Editing a minibinder against a DUF1330 protein

Our target was a DUF1330 domain-containing protein from Zhongshania.

Target sequence: MPVYLLGQLQVKNWGWYKQYQEVTEALVKKHDGRYLVKSAQVDQLEGGSTPPSAVVVIEFPSVEHAQQWYQDPDYQPMIELRKISDVDTELLLVSGVSS

Starting minibinder: DEEESEEEVDALVREKLKQFPEEEREDMFLFFKAFLRIFKKNGGSLEFLYKMHRKGRYPSELLRRSFSFAYKFFKKNHDFLIKQ

Backbone model:
Amino acid sequence: MPVYLLGQLQVKNWGWYKQYQEVTEALVKKHDGRYLVKSAQVDQLEGGSTPPSAVVVIEFPSVEHAQQWYQDPDYQPMIELRKISDVDTELLLVSGVSS
Amino acid sequence: DEEESEEEVDALVREKLKQFPEEEREDMFLFFKAFLRIFKKNGGSLEFLYKMHRKGRYPSELLRRSFSFAYKFFKKNHDFLIKQ
């Protein structure tokens, strides 16, 4: 059953983000994921909070694929890079609709 | 003292990064800092960092060179980095 990784990022400095994206995209593919959304164009329709600077939606074949991606040793430096770059990040793993 | 030691490490690393193309140095420095955080979180273990190394499968050549640089630096400067 497919699952969806929802990512919301508050990016203050974009200089590092291209390298982060390239590495992360390769690792998503390694773990059989695919991007459905990868956008810095976020239109807030409702809510009082500041919208994210960037949004990603990644489909994985299963929870196990998504967890293996997140736990991949090659991904860990990207997590630390986000922290060094002062990027507020929310990553949520959610189920799709039943079929 | 921790802040002073961090500045000392940063200066040494930036000096060693002069061996690489200028346009890559800031990215490599940022990756070095990320690897250093991992190194310290794991008690300064070179074996843990070696297990992270995956031959021929890095997503990016820049990341591969950055890891090789960082691993070599940690190996050569292990005692200095651990005393921080």

All structures and binding effects here are computed estimates, and none has been tested experimentally.

We began with L62E in the binder, and predicted affinity was lower. L62, in helix 4, had rested against the target's Q19, and with glutamate the model no longer placed the binder reliably. A charge may have been a poor substitute for that nonpolar contact. The starting design remained the reference, the best design so far.

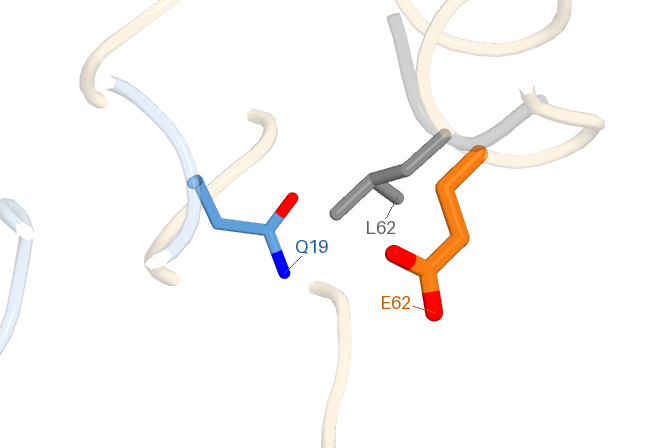
L62E near the target's Q19, overlaid on the reference pose, with the old side chain gray, the new one orange and target residues blue. Throughout, dashed lines are the polar contacts of just the one model drawn; the description keeps to bonds found in a majority of the models.

The second step, A34T/F35Y, was disfavored by the calculation. In binder helix 2, A34 had lain against the target's E80 and F35 against its P77. Both edits added bulk and a hydroxyl, perhaps too much for a close fit, but the binding mode became uncertain and neither edit could be blamed individually.

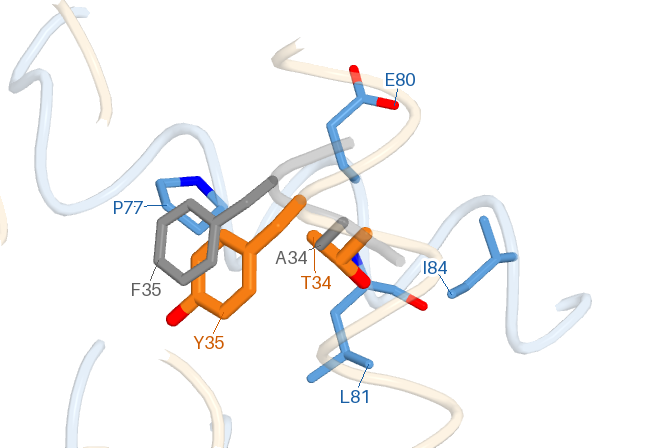
A34T/F35Y with target residues P77, E80, L81 and I84.

Next came R54D, which reduced predicted binding. This binder loop arginine had no stable contact with the target, so the contacts did not explain why reversing its charge left no dependable pose.

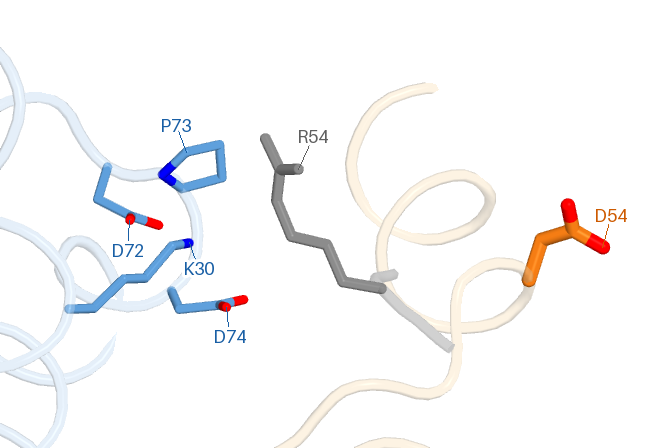
R54D overlaid on the reference pose, near the target's K30, D72, P73 and D74.

With F31Q/P59F, predicted affinity was lower. F31, in helix 2, had packed against the target's M78 and L81, and the loop residue P59 against its V23 and L27. The pair made one hydrophobic contact polar and swapped a compact, rigid residue for a bulky one. Either might have unsettled the complex, which could not be modeled with confidence.

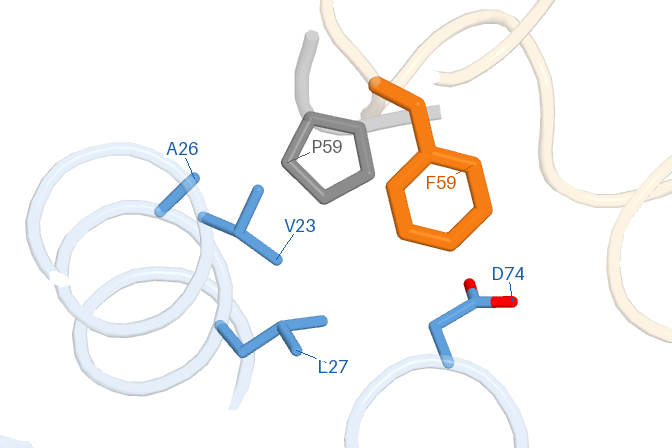
P59F overlaid on the reference pose, beside the target's V23, A26, L27 and D74.

The calculation disfavored the fifth step, L30F. The binder's leucine, in helix 2, had met the target's L81, and no clear pose emerged with phenylalanine. Since both are hydrophobic, size or shape was the likelier problem.

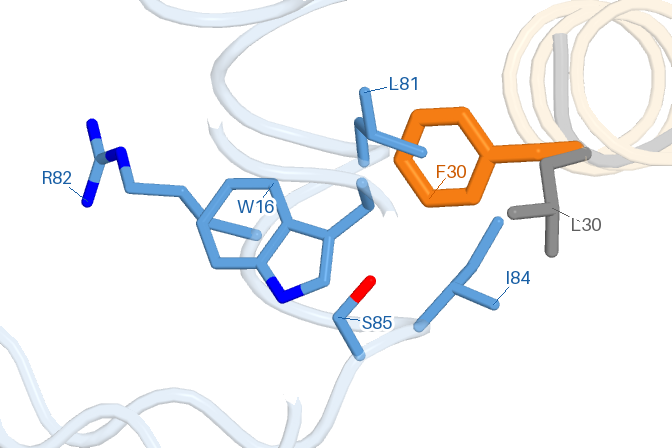
L30F overlaid on the reference pose, among the target's W16, L81, R82, I84 and S85.

Predicted binding was reduced by I38E. From helix 2, I38 had covered the target's Q76, P77 and E80. Glutamate would have removed nonpolar surface and brought a negative charge near E80, a plausible reason why the placement became unreliable.

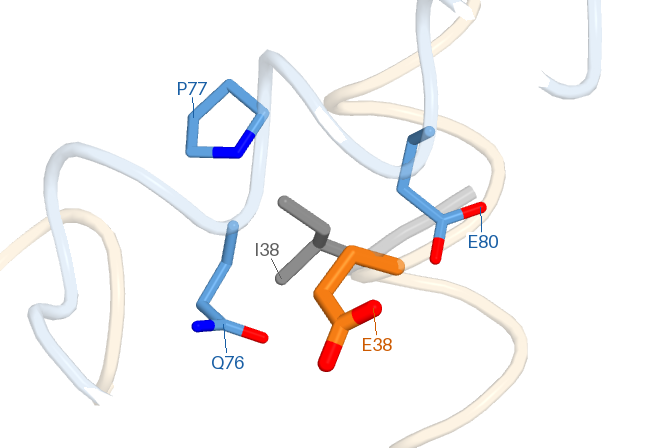
I38E overlaid on the reference pose, facing the target's Q76, P77 and E80.

Step seven was F31Y alone, and predicted affinity came out lower. The edit added just a hydroxyl to the ring that had touched the target's M78 and L81, yet the pose became doubtful. A buried hydroxyl needs a hydrogen-bond partner, and in this design it may have lacked one.

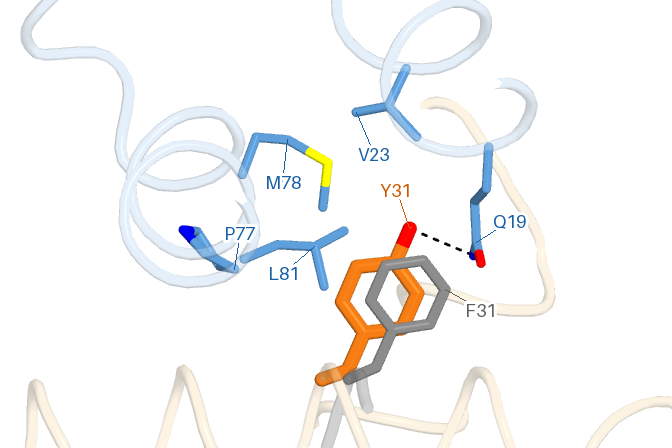
F31Y with target residues Q19, V23, P77, M78 and L81.

Then came Y58M, and predicted binding was greatly improved. The loop tyrosine had made no lasting target contact, and methionine only grazed the target's D74. Nearby, however, the binder's H53 began to pack against the target's P73 and hydrogen-bond to D74. The slimmer, more flexible side chain may have let this region settle onto the target. This variant became the reference.

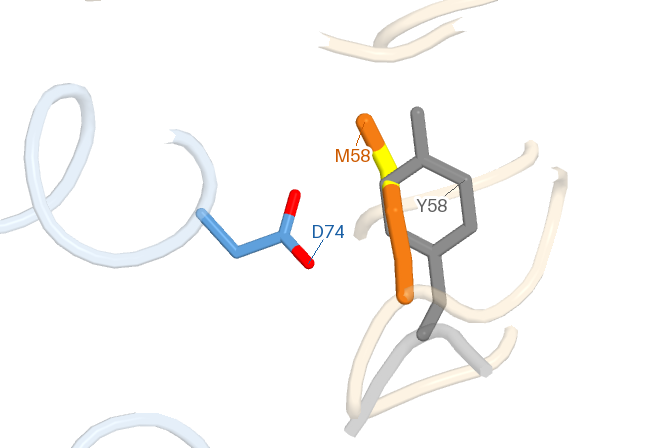
Y58M beside the target's D74.

V13A/E61D was favored by the calculation. Neither binder position, 13 in helix 1 or 61 in helix 4, engaged the target consistently before or after. Both side chains became smaller, but the contacts offered no explanation, and the two effects could not be separated. Both edits were carried forward in the new reference.

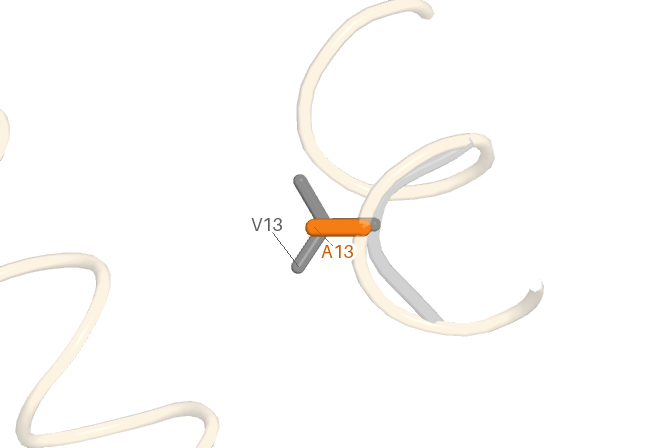
V13A, with no target residue close enough to be drawn.

For D27S/M58Q, predicted affinity was much lower. D27, in binder helix 2, had leaned on the target's Q19, while M58 had brushed its D74. Shortening and neutralizing the first or making the second polar could have cost the design its well-defined pose, and we could not tell which.

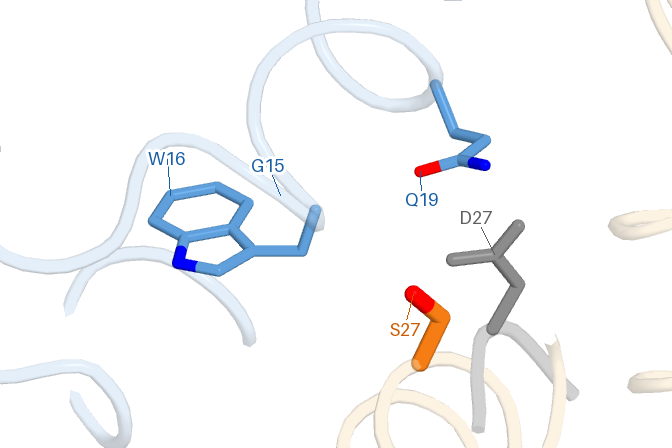
D27S near the target's G15, W16 and Q19.

Step eleven, K41G, was strongly disfavored by the calculation. K41, in helix 2, had formed a salt bridge with the target's E80, despite lying near the like charge of its K83. Glycine removed that side chain and also tends to destabilize helices, and either effect could account for the uncertain placement that followed.

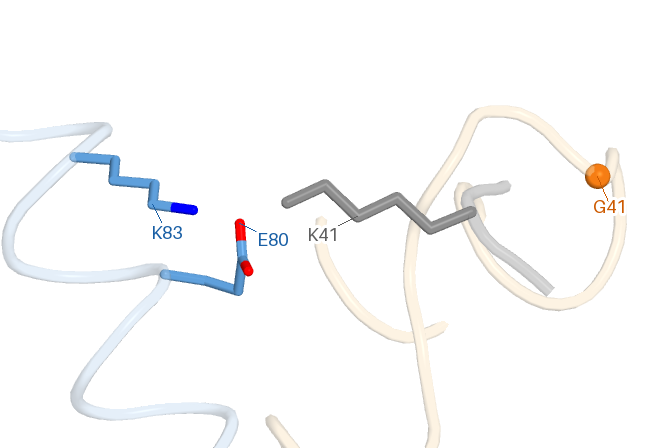
K41G overlaid on the reference pose, near the target's E80 and K83.

P59V sharply reduced predicted binding. In the reference, the binder's proline touched the target's V23, L27 and D74, and with valine the model found no convincing arrangement. Valine is similar in size and also nonpolar, which suggested that proline's ring shape or its restraint on the loop mattered.

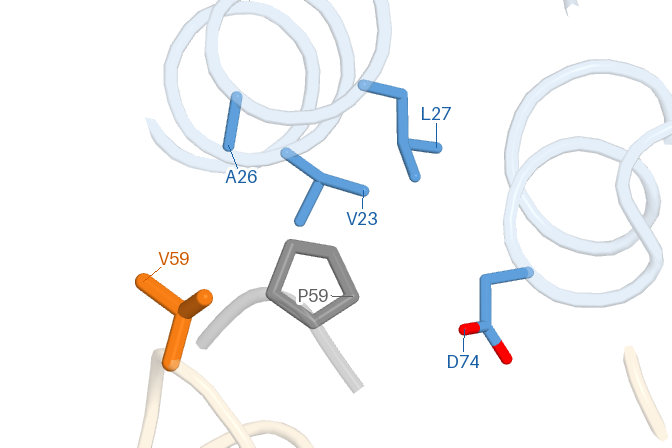
P59V overlaid on the reference pose, with the target's V23, A26, L27 and D74.

With F31Y/R37S, predicted affinity was far lower. Y31 kept phenylalanine's contacts with the target's Q19 and M78 but lost L81. R37, in helix 2, had formed a salt bridge with the target's E80 and packed against both E80 and I84, whereas serine offered only a hydrogen bond to E80. The binder's H53 also let go of the target's P73 and D74. New hydrogen bonds, from binder D27 to target Q19 and from the backbone of binder residues 57 and 58 to target D74, apparently did not compensate. Losing arginine's charge and reach was a plausible cause, though this step did not isolate it.

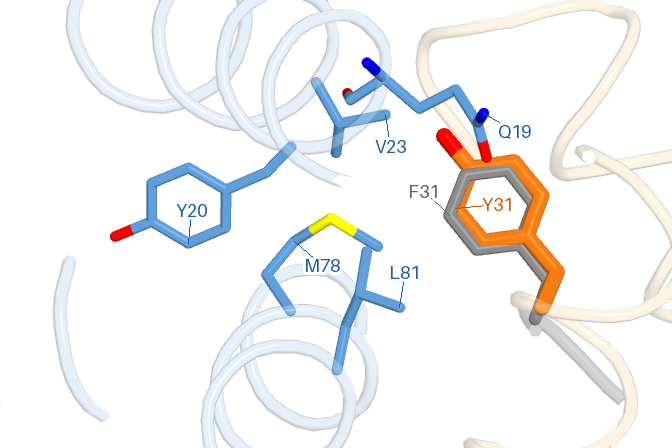
F31Y in step thirteen, with the target's Q19, Y20, V23, M78 and L81.

The calculation strongly disfavored F31Y/A34E. F31 had contacted the target's Q19, M78 and L81, and A34 had sat against its P77 and E80. The variant had no trustworthy pose. Glutamate could have crowded the alanine's site and repelled E80, but the tyrosine may have contributed too.

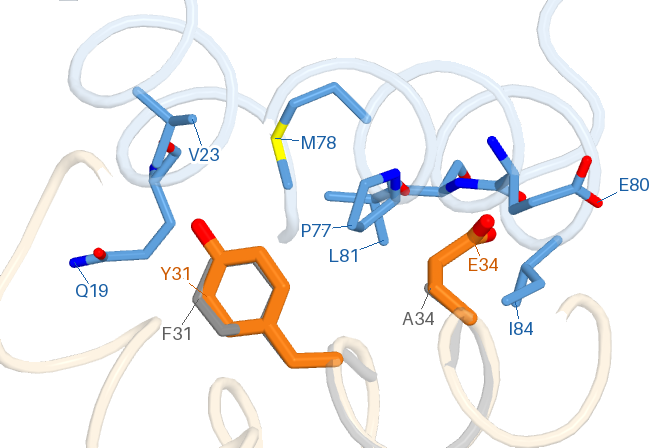
F31Y/A34E overlaid on the reference pose, with the target's Q19, V23, P77, M78, E80, L81 and I84.

In step fifteen, F31Y/H53Y, predicted binding was improved. Y31 gave up the target's L81 but held its Q19 and M78, and now hydrogen-bonded to the Q19 backbone. Y53, in helix 3, kept histidine's packing on the target's P73 and P77, trading the hydrogen bond to D74 for one to the P73 backbone. Elsewhere, the binder's D27 gained a backbone hydrogen bond to Q19, its K33 reached I84 and its L63 reached M78, while its L62 left Q19. Each tyrosine thus had a polar partner as well as a surface for its ring, which may explain why Y31 was acceptable here. Neither edit could take the credit alone, and both entered the reference.

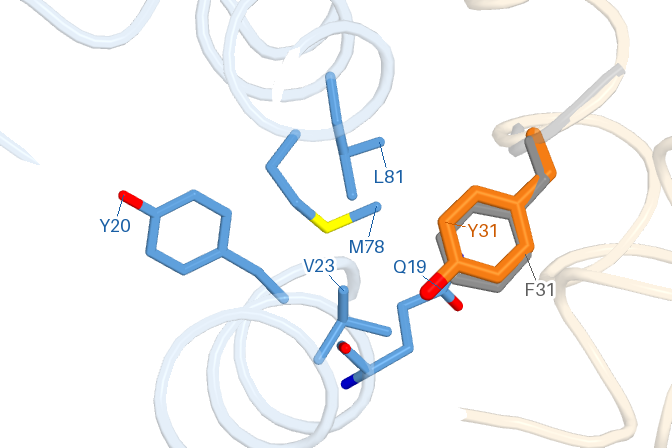
F31Y in step fifteen, with the target's Q19, Y20, V23, M78 and L81.

On this reference, P59V gave a much lower predicted affinity. Valine retained proline's contacts with the target's L27 and D74, exchanged V23 for A26 and added a backbone hydrogen bond to D74, while the binder's K41 gained packing on E80. But the binder's D27 and Y31 lost their hydrogen bonds to the target's Q19, and its K33 lost I84. As in step twelve, proline seemed to help position the binder, since replacing it disturbed contacts well beyond the loop.

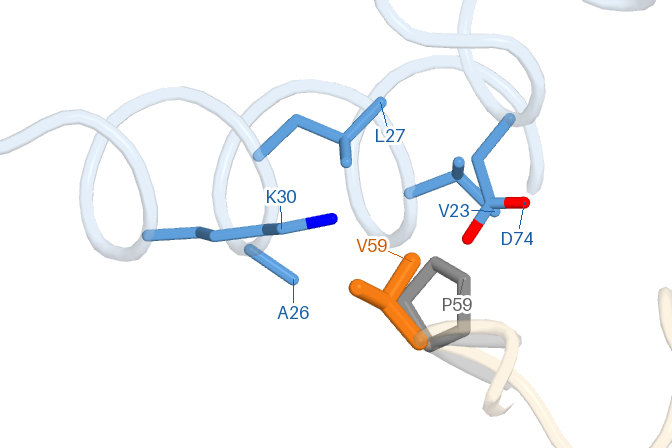
P59V with target residues V23, A26, L27, K30 and D74.

The best design overall was therefore the one from step fifteen. It carried V13A/F31Y/H53Y/Y58M/E61D, had a confidently modeled interface and was strongly favored over the start by the calculation.

Final minibinder: DEEESEEEVDALAREKLKQFPEEEREDMFLYFKAFLRIFKKNGGSLEFLYKMYRKGRMPSDLLRRSFSFAYKFFKKNHDFLIKQ

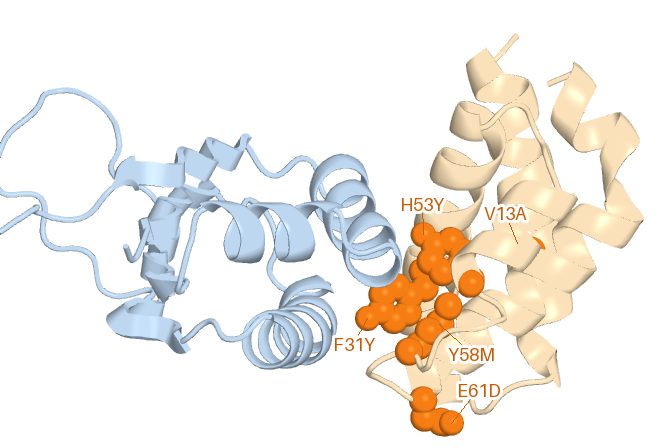
The whole final complex, with the target pale blue, the binder pale orange and side chains that differ from the start as orange spheres.

So what did this target want? The predictions favored a largely nonpolar face on binder helix 2, with L30 against the target's W16 and L81, a small A34 against P77 and E80, F35 on P77, and I38 across Q76, P77 and E80. Alongside it, they favored the long, positive side chains of the binder's R37 and K41 pairing with the target's E80. They also favored proline at binder position 59, against the target's V23, L27 and D74, and methionine over tyrosine at 58. Tyrosines at binder positions 31 and 53 were favored as a pair, hydrogen-bonding to the target backbone at Q19 and P73, whereas the other variants that introduced Y31 were disfavored.

The predictions argued against acidic residues at binder positions 38, 54 and 62, a bulky ring at 30, and removing the side chain at 41 or the proline at 59. Enlarging 34 or shortening 27 or 37 also looked risky, though those edits were only tried alongside others.